# Minibinder design review: DhaL domain-containing protein

The target is a DhaL domain-containing protein from Pseudomonadota.

Target sequence, possibly a single domain: MHDADGVQAAARTLNAESVRRAARVAQDVFSGPLEQTLNEADGRLGDGDTGVTLRRVFARVHAAAQETGGDLGELLGACGRAAAGATGSSLGTLCAVAMLQAGKACSGRTDLPWRDLGGLLQSLVPPLLERGQTQLGDKTVLDMLHAVAQAIANLDEPAAQARAAHAAARQTLDAFRGRPCRIGRARMFGERSVGMDDPGMLALAGLIAALDA

Starting binder sequence: SVNFKGMTEDEIKAEFRKQFKEAKASGILSFEDEDGEEEEEKRFELFFFALKLELEESDDDGEIDLSAFFASFR

Structure prediction before any mutation:
């Protein structure tokens, strides 16, 4: 770890600035070229508005992250509520639930050790699967979240975690590209979904790639 | 404020749905992308999920300032 960010501090723990920085990165990535990529991926098997939806969601999340003080629970909770207010879509709902659950898990904390991030992400997977009425293996963003959580579980430095998460995201896209989608509108296309990347996976991969930049 | 203490989850959900509809009708809540009953129901379920998390945090006090709660989604 040898780069300082624009605030010239290397955080030893995940703190409020870590969350605000991630929210800024997310706003930037979802308002950039990824928006069109996501709309196109979604348009092949869905209604073509995934990029538009996530742009709106993460603009609201970034605003909330900048306006909210308090502990990590309050900050992440505010981000989750901003996402919930921005959209009723399935993917947007999962984003909101993830941040709300993370906020509950971090209630009262000003810091989270980086080594605990993998466990936190892993803890989100069961409630997200339940909310989405899905299972691992269904070719959803949750397959990627699970793989990322596992890839960083033994790491305690944010730069190493970003690199491992980035590799896991790419590997997950590759592993699932040849498989049919088993959930959502894409399920109705069966074999036609083979060879296509899931828009939710593309979204998470794009965010992780930006966090690894 | 509404006090949910002693209510079953079904009772809480019914009361919250009433309050959610009133908040939309009064303009406290408004949504740019709402265009169907399915998306509205998903949004309600998500807000109810957030309410349940709030109630778990307060354990012994079922009182929620719903105006503040709904405002926190803006």
């Amino acid at each position: 770890m040898h780069d300082a960010d624009g605030v010239q501090a290397a955080a030893r723990t995940l703190n409020a600035e870590s969350v605000r920085r991630a929210a800024r990165v997310a706003q930037d990535v979802f308002s950039g070229p990824l928006e069109q990529t996501l709309n196109e991926a979604d348009g092949r098997l869905g209604d073509g508005d995934t990029g538009v939806t996530l742009r709106r969601v993460f603009a609201r999340v970034h605003a909330a992250a900048q306006e909210t003080g308090g502990d990590l629970g309050e900050l992440l909770g505010a981000c989750g509520r901003a996402a919930a207010g921005a959209t009723g879509s399935s993917l947007g709902t999962l984003c909101a639930v993830a941040m709300l659950q993370a906020g509950k898990a971090c209630s009262g904390r000003t810091d989270l050790p980086w080594r605990d991030l993998g466990g936190l992400l892993q803890s989100l997977v069961p409630p997200l699967l339940e909310r989405g009425q899905t299972q691992l293996g269904d070719k959803t963003v949750l397959d990627m979240l699970h793989a990322v959580a596992q890839a960083i579980a033994n790491l305690d430095e944010p730069a190493a975690q970003a690199r491992a998460a980035h590799a896991a995201a790419r590997q997950t896209l590759d592993a699932f590209r040849g498989r049919p989608c088993r959930i959502g509108r894409a399920r109705m296309f069966g074999e036609r979904s083979v060879g296509m990347d899931d828009p939710g996976m593309l979204a998470l991969a794009g965010l992780i790639a930006a966090l690894d930049a | 404020s509404v006090n949910f203490k002693g209510m079953t989850e079904d009772e809480i959900k019914a009361e919250f749905r009433k309050q959610f509809k009133e908040a939309k009708a009064s303009g406290i809540l408004s949504f740019e992308d709402e265009d169907g009953e399915e998306e509205e129901e998903k949004r309600f379920e998500l807000f109810f999920f957030a309410l349940k998390l709030e109630l778990e945090e307060s354990d012994d006090d079922g009182e929620i300032d719903l105006s503040a709660f709904f405002a926190s989604f803006r």

All structures here are computed, and each verdict on binding is a prediction from scoring the modelled interface, not a measurement.

## Round 1: Position 42

With asparagine in place of Lys42 on the binder's second helix, predicted affinity rises. Lysine hydrogen-bonds to target Ser90, whereas asparagine bonds to the backbone of target Gly88. The shorter, neutral side chain may suit this target loop better. The variant becomes the parent.

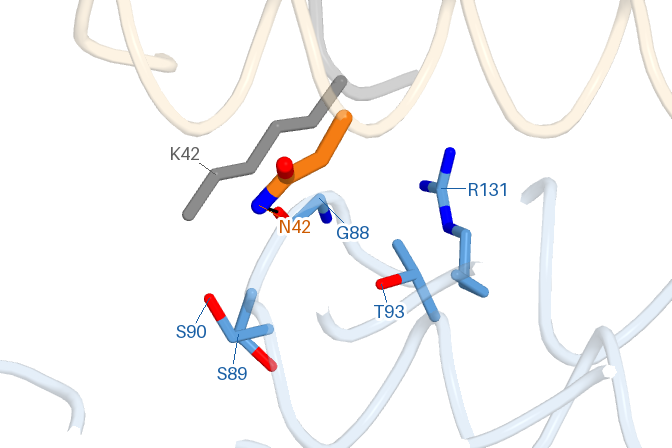
Asparagine (orange) in place of Lys42 (gray), with target residues including Gly88 and Ser90 in blue. Only one of the repeated predictions is pictured each time, with dashes for its possible hydrogen bonds; the description keeps to bonds found in a majority of the models.

## Round 2: Positions 47, 49 and 73

Leucine in place of Phe47, tyrosine in place of Phe49 and histidine in place of Phe73 give much lower predicted affinity. In the parent, these phenylalanines lie against target Arg81, Ala84, Val97 and Leu100. Disrupted nonpolar packing is plausible, but the variant cannot be placed reliably on the target. The parent stays.

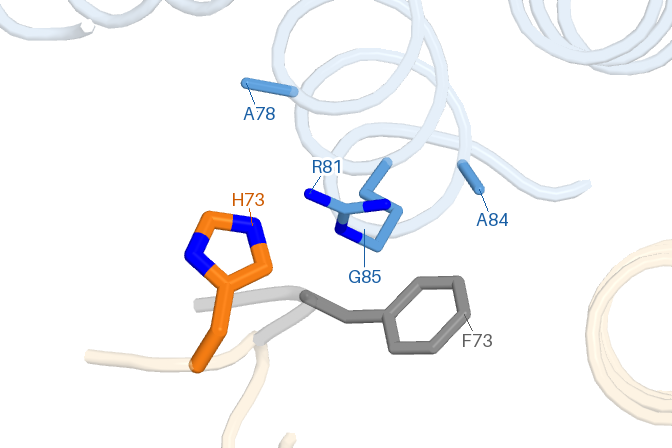
Histidine in place of Phe73, overlaid on the parent's pose near target Arg81 and Ala84.

## Round 3: Position 57

Methionine in place of Glu57 leaves predicted affinity essentially unchanged. Glutamate only grazes target Lys104, while methionine rests against it, to no evident benefit. The mutation is not kept.

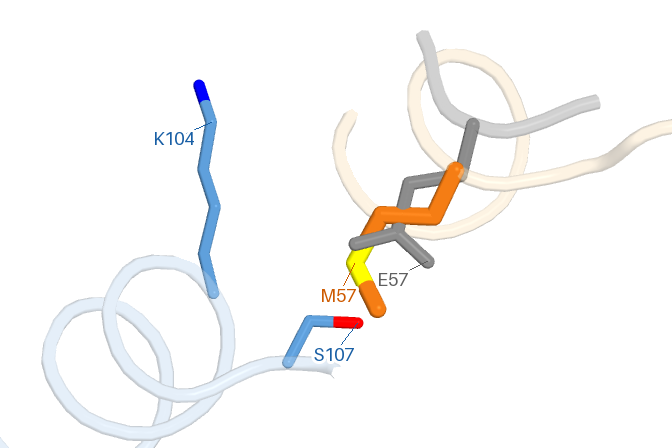
Methionine in place of Glu57, beside target Lys104 and Ser107.

## Round 4: Positions 42, 56 and 72

This round puts tyrosine in place of Asn42, tyrosine in place of Glu56 and aspartate in place of Ser72, and predicted affinity falls sharply. Binder Tyr42 meets target Ser90 but lacks the Gly88 hydrogen bond. Position 56 loses its salt bridge to target Lys104, and position 72 its hydrogen bonds to target Arg81. Any of these losses could matter, and the parent stands.

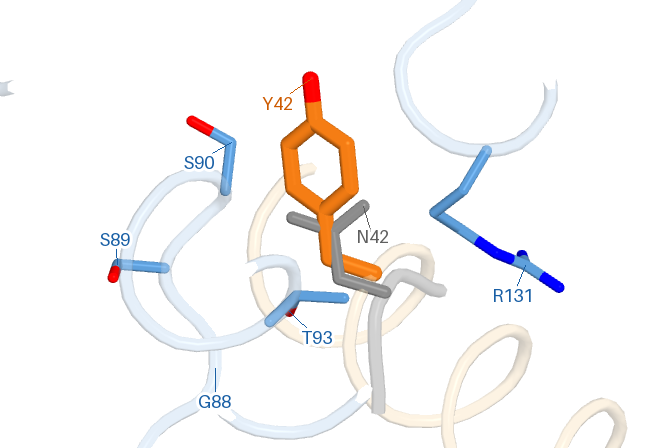
Tyrosine in place of Asn42, near target Gly88 and Ser90.

## Round 5: Positions 43, 45 and 56

With glutamate in place of Arg43, tyrosine in place of Glu45 and leucine in place of Glu56, the design is far inferior by the score and is dropped. Arginine donates hydrogen bonds to the backbone of target Ala84 and Gly85, which glutamate cannot do. The salt bridge to target Lys104 also disappears. New contacts, including binder Tyr45 against target Arg131, apparently cannot compensate.

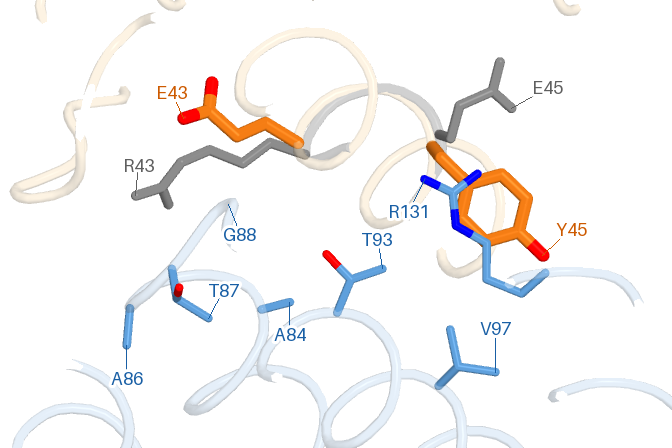
Glutamate in place of Arg43 and tyrosine in place of Glu45, with target Ala84, Gly88 and Arg131.

## Round 6: Positions 19, 45 and 53

Asparagine in place of Gln19, tryptophan in place of Glu45 and isoleucine in place of Leu53 yield higher predicted affinity. Tryptophan lies against target Val97 and Arg131, where glutamate hardly reaches Arg131, and binder Asn42 gains a hydrogen bond to that arginine. Isoleucine preserves contact with target Leu100 and Lys104, while position 19 has no lasting target contact. No mutation is isolated, and all three carry forward.

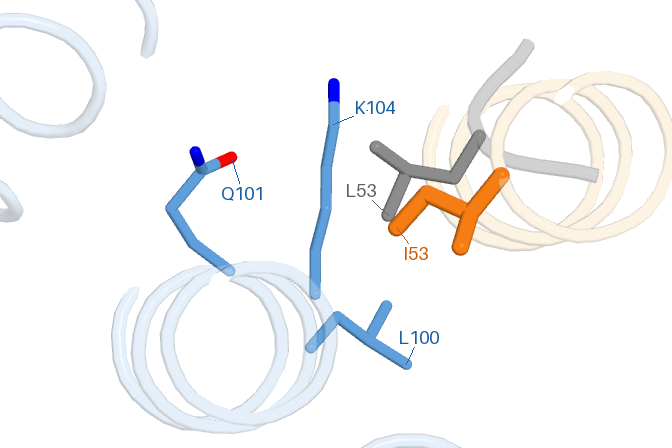
Isoleucine in place of Leu53, beside target Leu100 and Lys104.

## Round 7: Positions 43, 49 and 50

The mutations are glutamate in place of Arg43, leucine in place of Phe49 and glutamate in place of Ala50. Predicted affinity falls steeply, so the parent remains. No dependable pose emerges, but losing arginine's hydrogen bonds, shrinking position 49 and placing a charge near target Leu100 could each contribute.

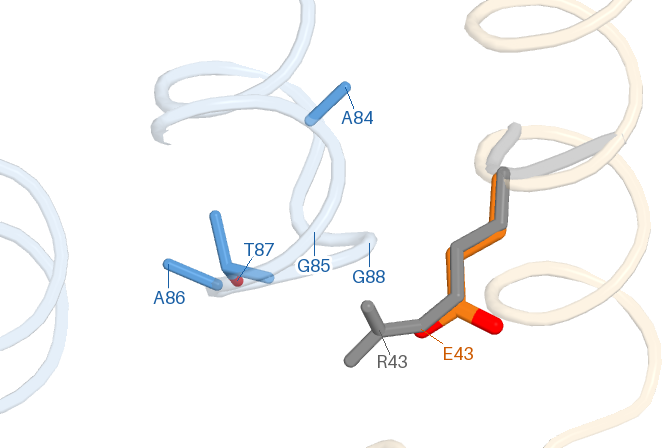
Glutamate in place of Arg43, overlaid on the parent's pose near target Ala84 and Gly85.

## Round 8: Positions 42, 45 and 49

Histidine in place of Asn42, aspartate in place of Trp45 and isoleucine in place of Phe49 make the design inferior by the score. Histidine keeps the bond to target Gly88, and aspartate forms a salt bridge with target Arg131. However, removing both large rings leaves target Val97 and Leu100 less covered, which may outweigh the new charge pair. None of the mutations is kept.

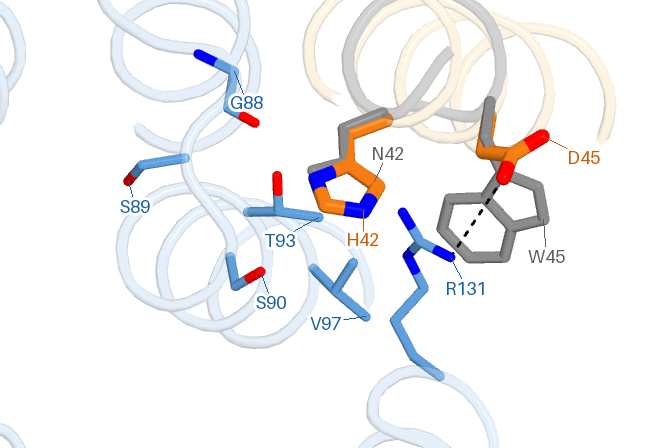
Histidine in place of Asn42 and aspartate in place of Trp45, with target Gly88, Val97 and Arg131.

## Round 9: Positions 43, 45 and 49

With glutamate in place of both Arg43 and Trp45, and lysine in place of Phe49, predicted affinity is far lower. The modelled complex is too uncertain to show new contacts. Lysine probably suits target Val97 and Leu100 poorly, and glutamate cannot supply arginine's hydrogen bonds. The parent is retained.

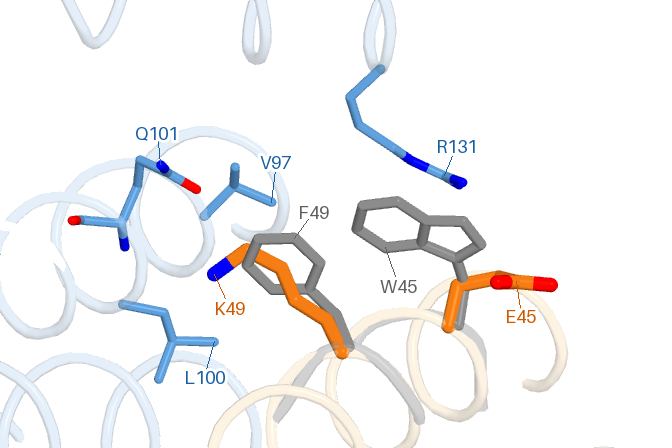
Lysine in place of Phe49 and glutamate in place of Trp45, overlaid on the parent's pose near target Val97, Leu100 and Arg131.

## Round 10: Positions 39, 42 and 43

Glycine in place of Glu39, tyrosine in place of Asn42 and serine in place of Arg43 bring a large fall in predicted affinity. Glycine scarcely reaches target Gly88, tyrosine loses the hydrogen bonds to target Gly88 and Arg131, and serine makes no stable contact. Binder Phe31 gains packing along this loop, seemingly a poor substitute. The variant is set aside.

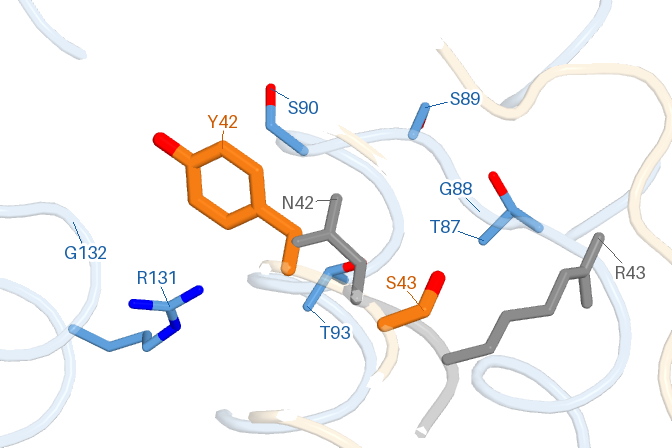
Tyrosine in place of Asn42 and serine in place of Arg43, near target Gly88, Ser90 and Arg131.

## Round 11: Positions 24, 45 and 46

With leucine in place of Lys24, glutamate in place of Trp45 and valine in place of Leu46, the design is superior by the score and becomes the parent. Valine keeps contact with target Ala84, Thr93 and Val97 but not Ala96. Position 45 gives up its packing, and position 24 makes no lasting target contact.

These local changes do not explain the gain. The binder may settle differently, since its Phe31, Asn42 and Phe49 now meet target Gly85, Thr93 and Gln101, respectively.

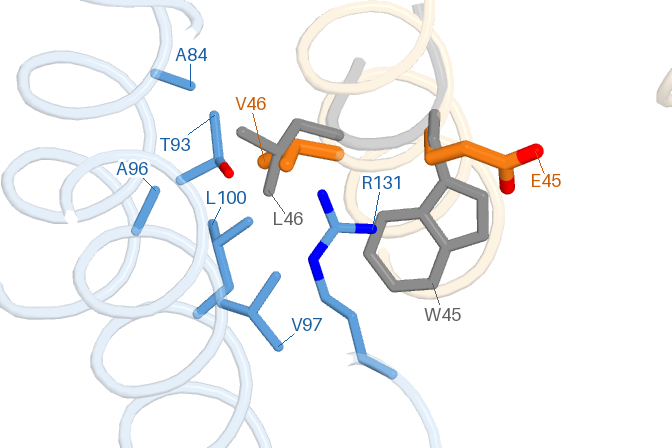
Valine in place of Leu46 and glutamate in place of Trp45, with target Ala84, Thr93, Val97 and Arg131.

## Round 12: Positions 39, 43 and 53

Next come arginine in place of Glu39, methionine in place of Arg43 and valine in place of Ile53, and predicted affinity is lower. The new arginine forms salt bridges with target Asp47 and Asp49. Methionine still lies against target Thr87 and Gly88 but loses the backbone hydrogen bonds, and valine falls short of target Leu100. The losses appear to dominate, and the parent stays.

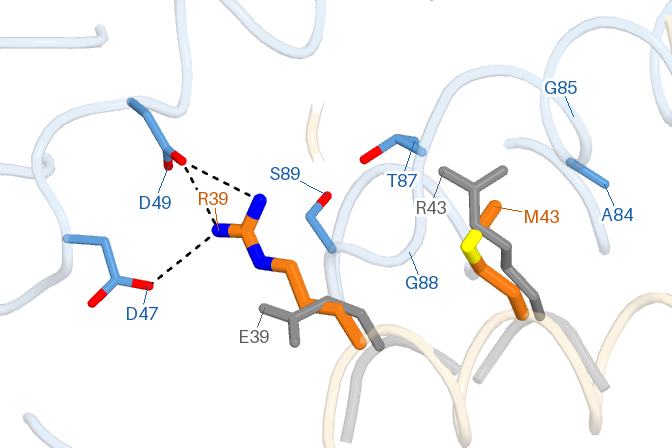
Methionine in place of Arg43 and arginine in place of Glu39, with target Asp47, Asp49, Thr87 and Gly88.

## Round 13: Positions 33, 38 and 50

Glycine in place of Asp33, aspartate in place of Glu38 and leucine in place of Ala50 give much lower predicted affinity and are discarded. Position 33 loses its salt bridge to target Arg56, and position 38 its faint contact with target Ser90. Leucine reaches target Arg81 as well as Leu100, but binder Arg43 loses its hydrogen bonds, suggesting that the added bulk may displace the helix.

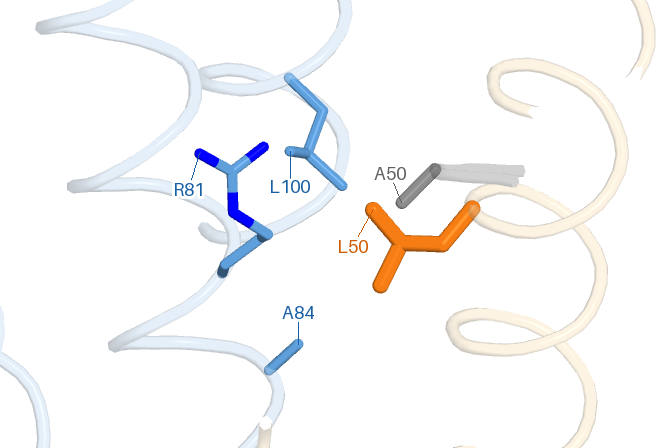
Leucine in place of Ala50, near target Arg81, Ala84 and Leu100.

## Round 14: Positions 33, 38 and 74

With serine in place of Asp33, leucine in place of Glu38 and glycine in place of Arg74, predicted affinity holds about level, and the parent remains. Leucine still only brushes target Ser90, and glycine drops a marginal contact with target Arg60. The salt bridge to target Arg56 is lost again, so it seems dispensable and unlikely to explain round 13 alone.

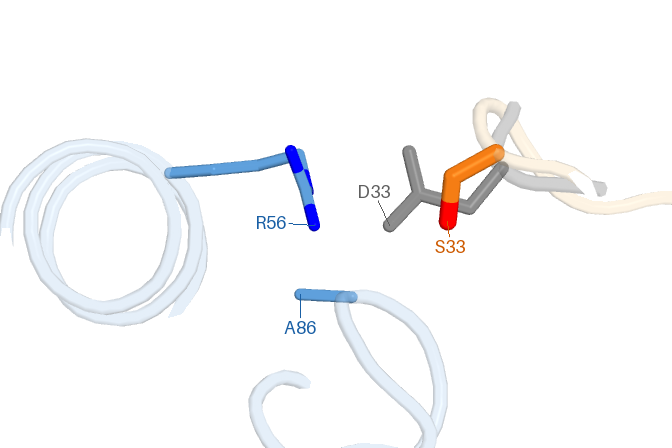
Serine in place of Asp33, near target Arg56 and Ala86.

## Round 15: Positions 39, 46 and 47

Aspartate in place of Glu39, leucine in place of Val46 and asparagine in place of Phe47 leave the design far inferior by the score. Leucine regains target Ala96, but aspartate hardly reaches target Gly88 and asparagine loses contact with target Ala84. Binder Arg43 also loses its hydrogen bonds, which may depend on neighbouring packing. The parent stands.

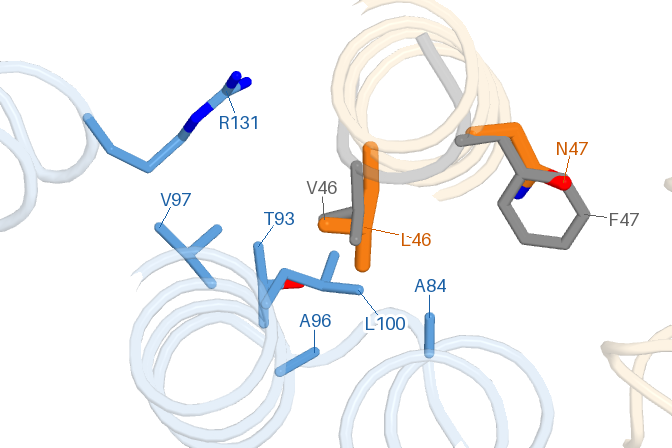
Leucine in place of Val46 and asparagine in place of Phe47, with target Ala84, Thr93 and Ala96.

## What the predictions favor

The best design comes from round 11, with far higher predicted affinity than the start. It retains the mutations to Asn19, Leu24, Asn42, Val46 and Ile53.

Final binder sequence: SVNFKGMTEDEIKAEFRKNFKEALASGILSFEDEDGEEEEENRFEVFFFALKIELEESDDDGEIDLSAFFASFR

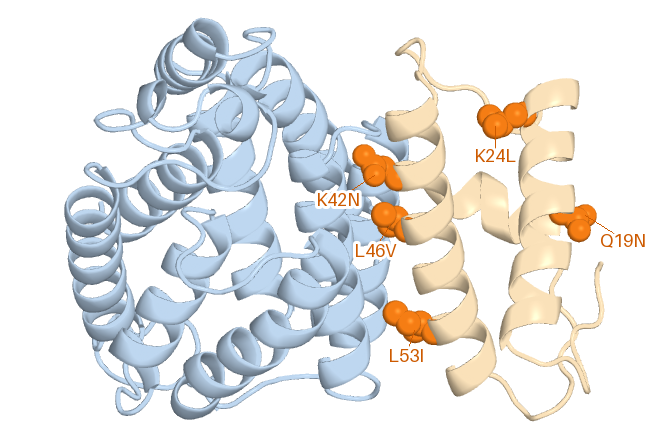
The final complex, with the target pale blue, the binder pale orange and side chains that differ from the start as orange spheres.

The predictions favor a second helix that hydrogen-bonds to the target's backbone. Binder Asn42, the only individually demonstrated gain, offers a short amide to target Gly88. Binder Arg43 reaches target Ala84 and Gly85 at a helix end, where carbonyls typically welcome a positively charged donor.

Nonpolar packing is also favored along target Ala84, Thr93, Val97 and Leu100. The binder supplies phenylalanine at 47, 49 and 73, valine at 46, a small alanine at 50 and isoleucine at 53. At the edges, binder Glu39, Glu56 and Ser72 meet target Gly88, Lys104 and Arg81, respectively. Binder positions 33, 38, 45, 57 and 74 appear more tolerant.

Although the evidence comes from combined mutations, the predictions argue against replacing binder Arg43, Glu56 or the interface phenylalanines, adding bulk or charge at position 50, and trading backbone hydrogen bonds or nonpolar packing for new salt bridges.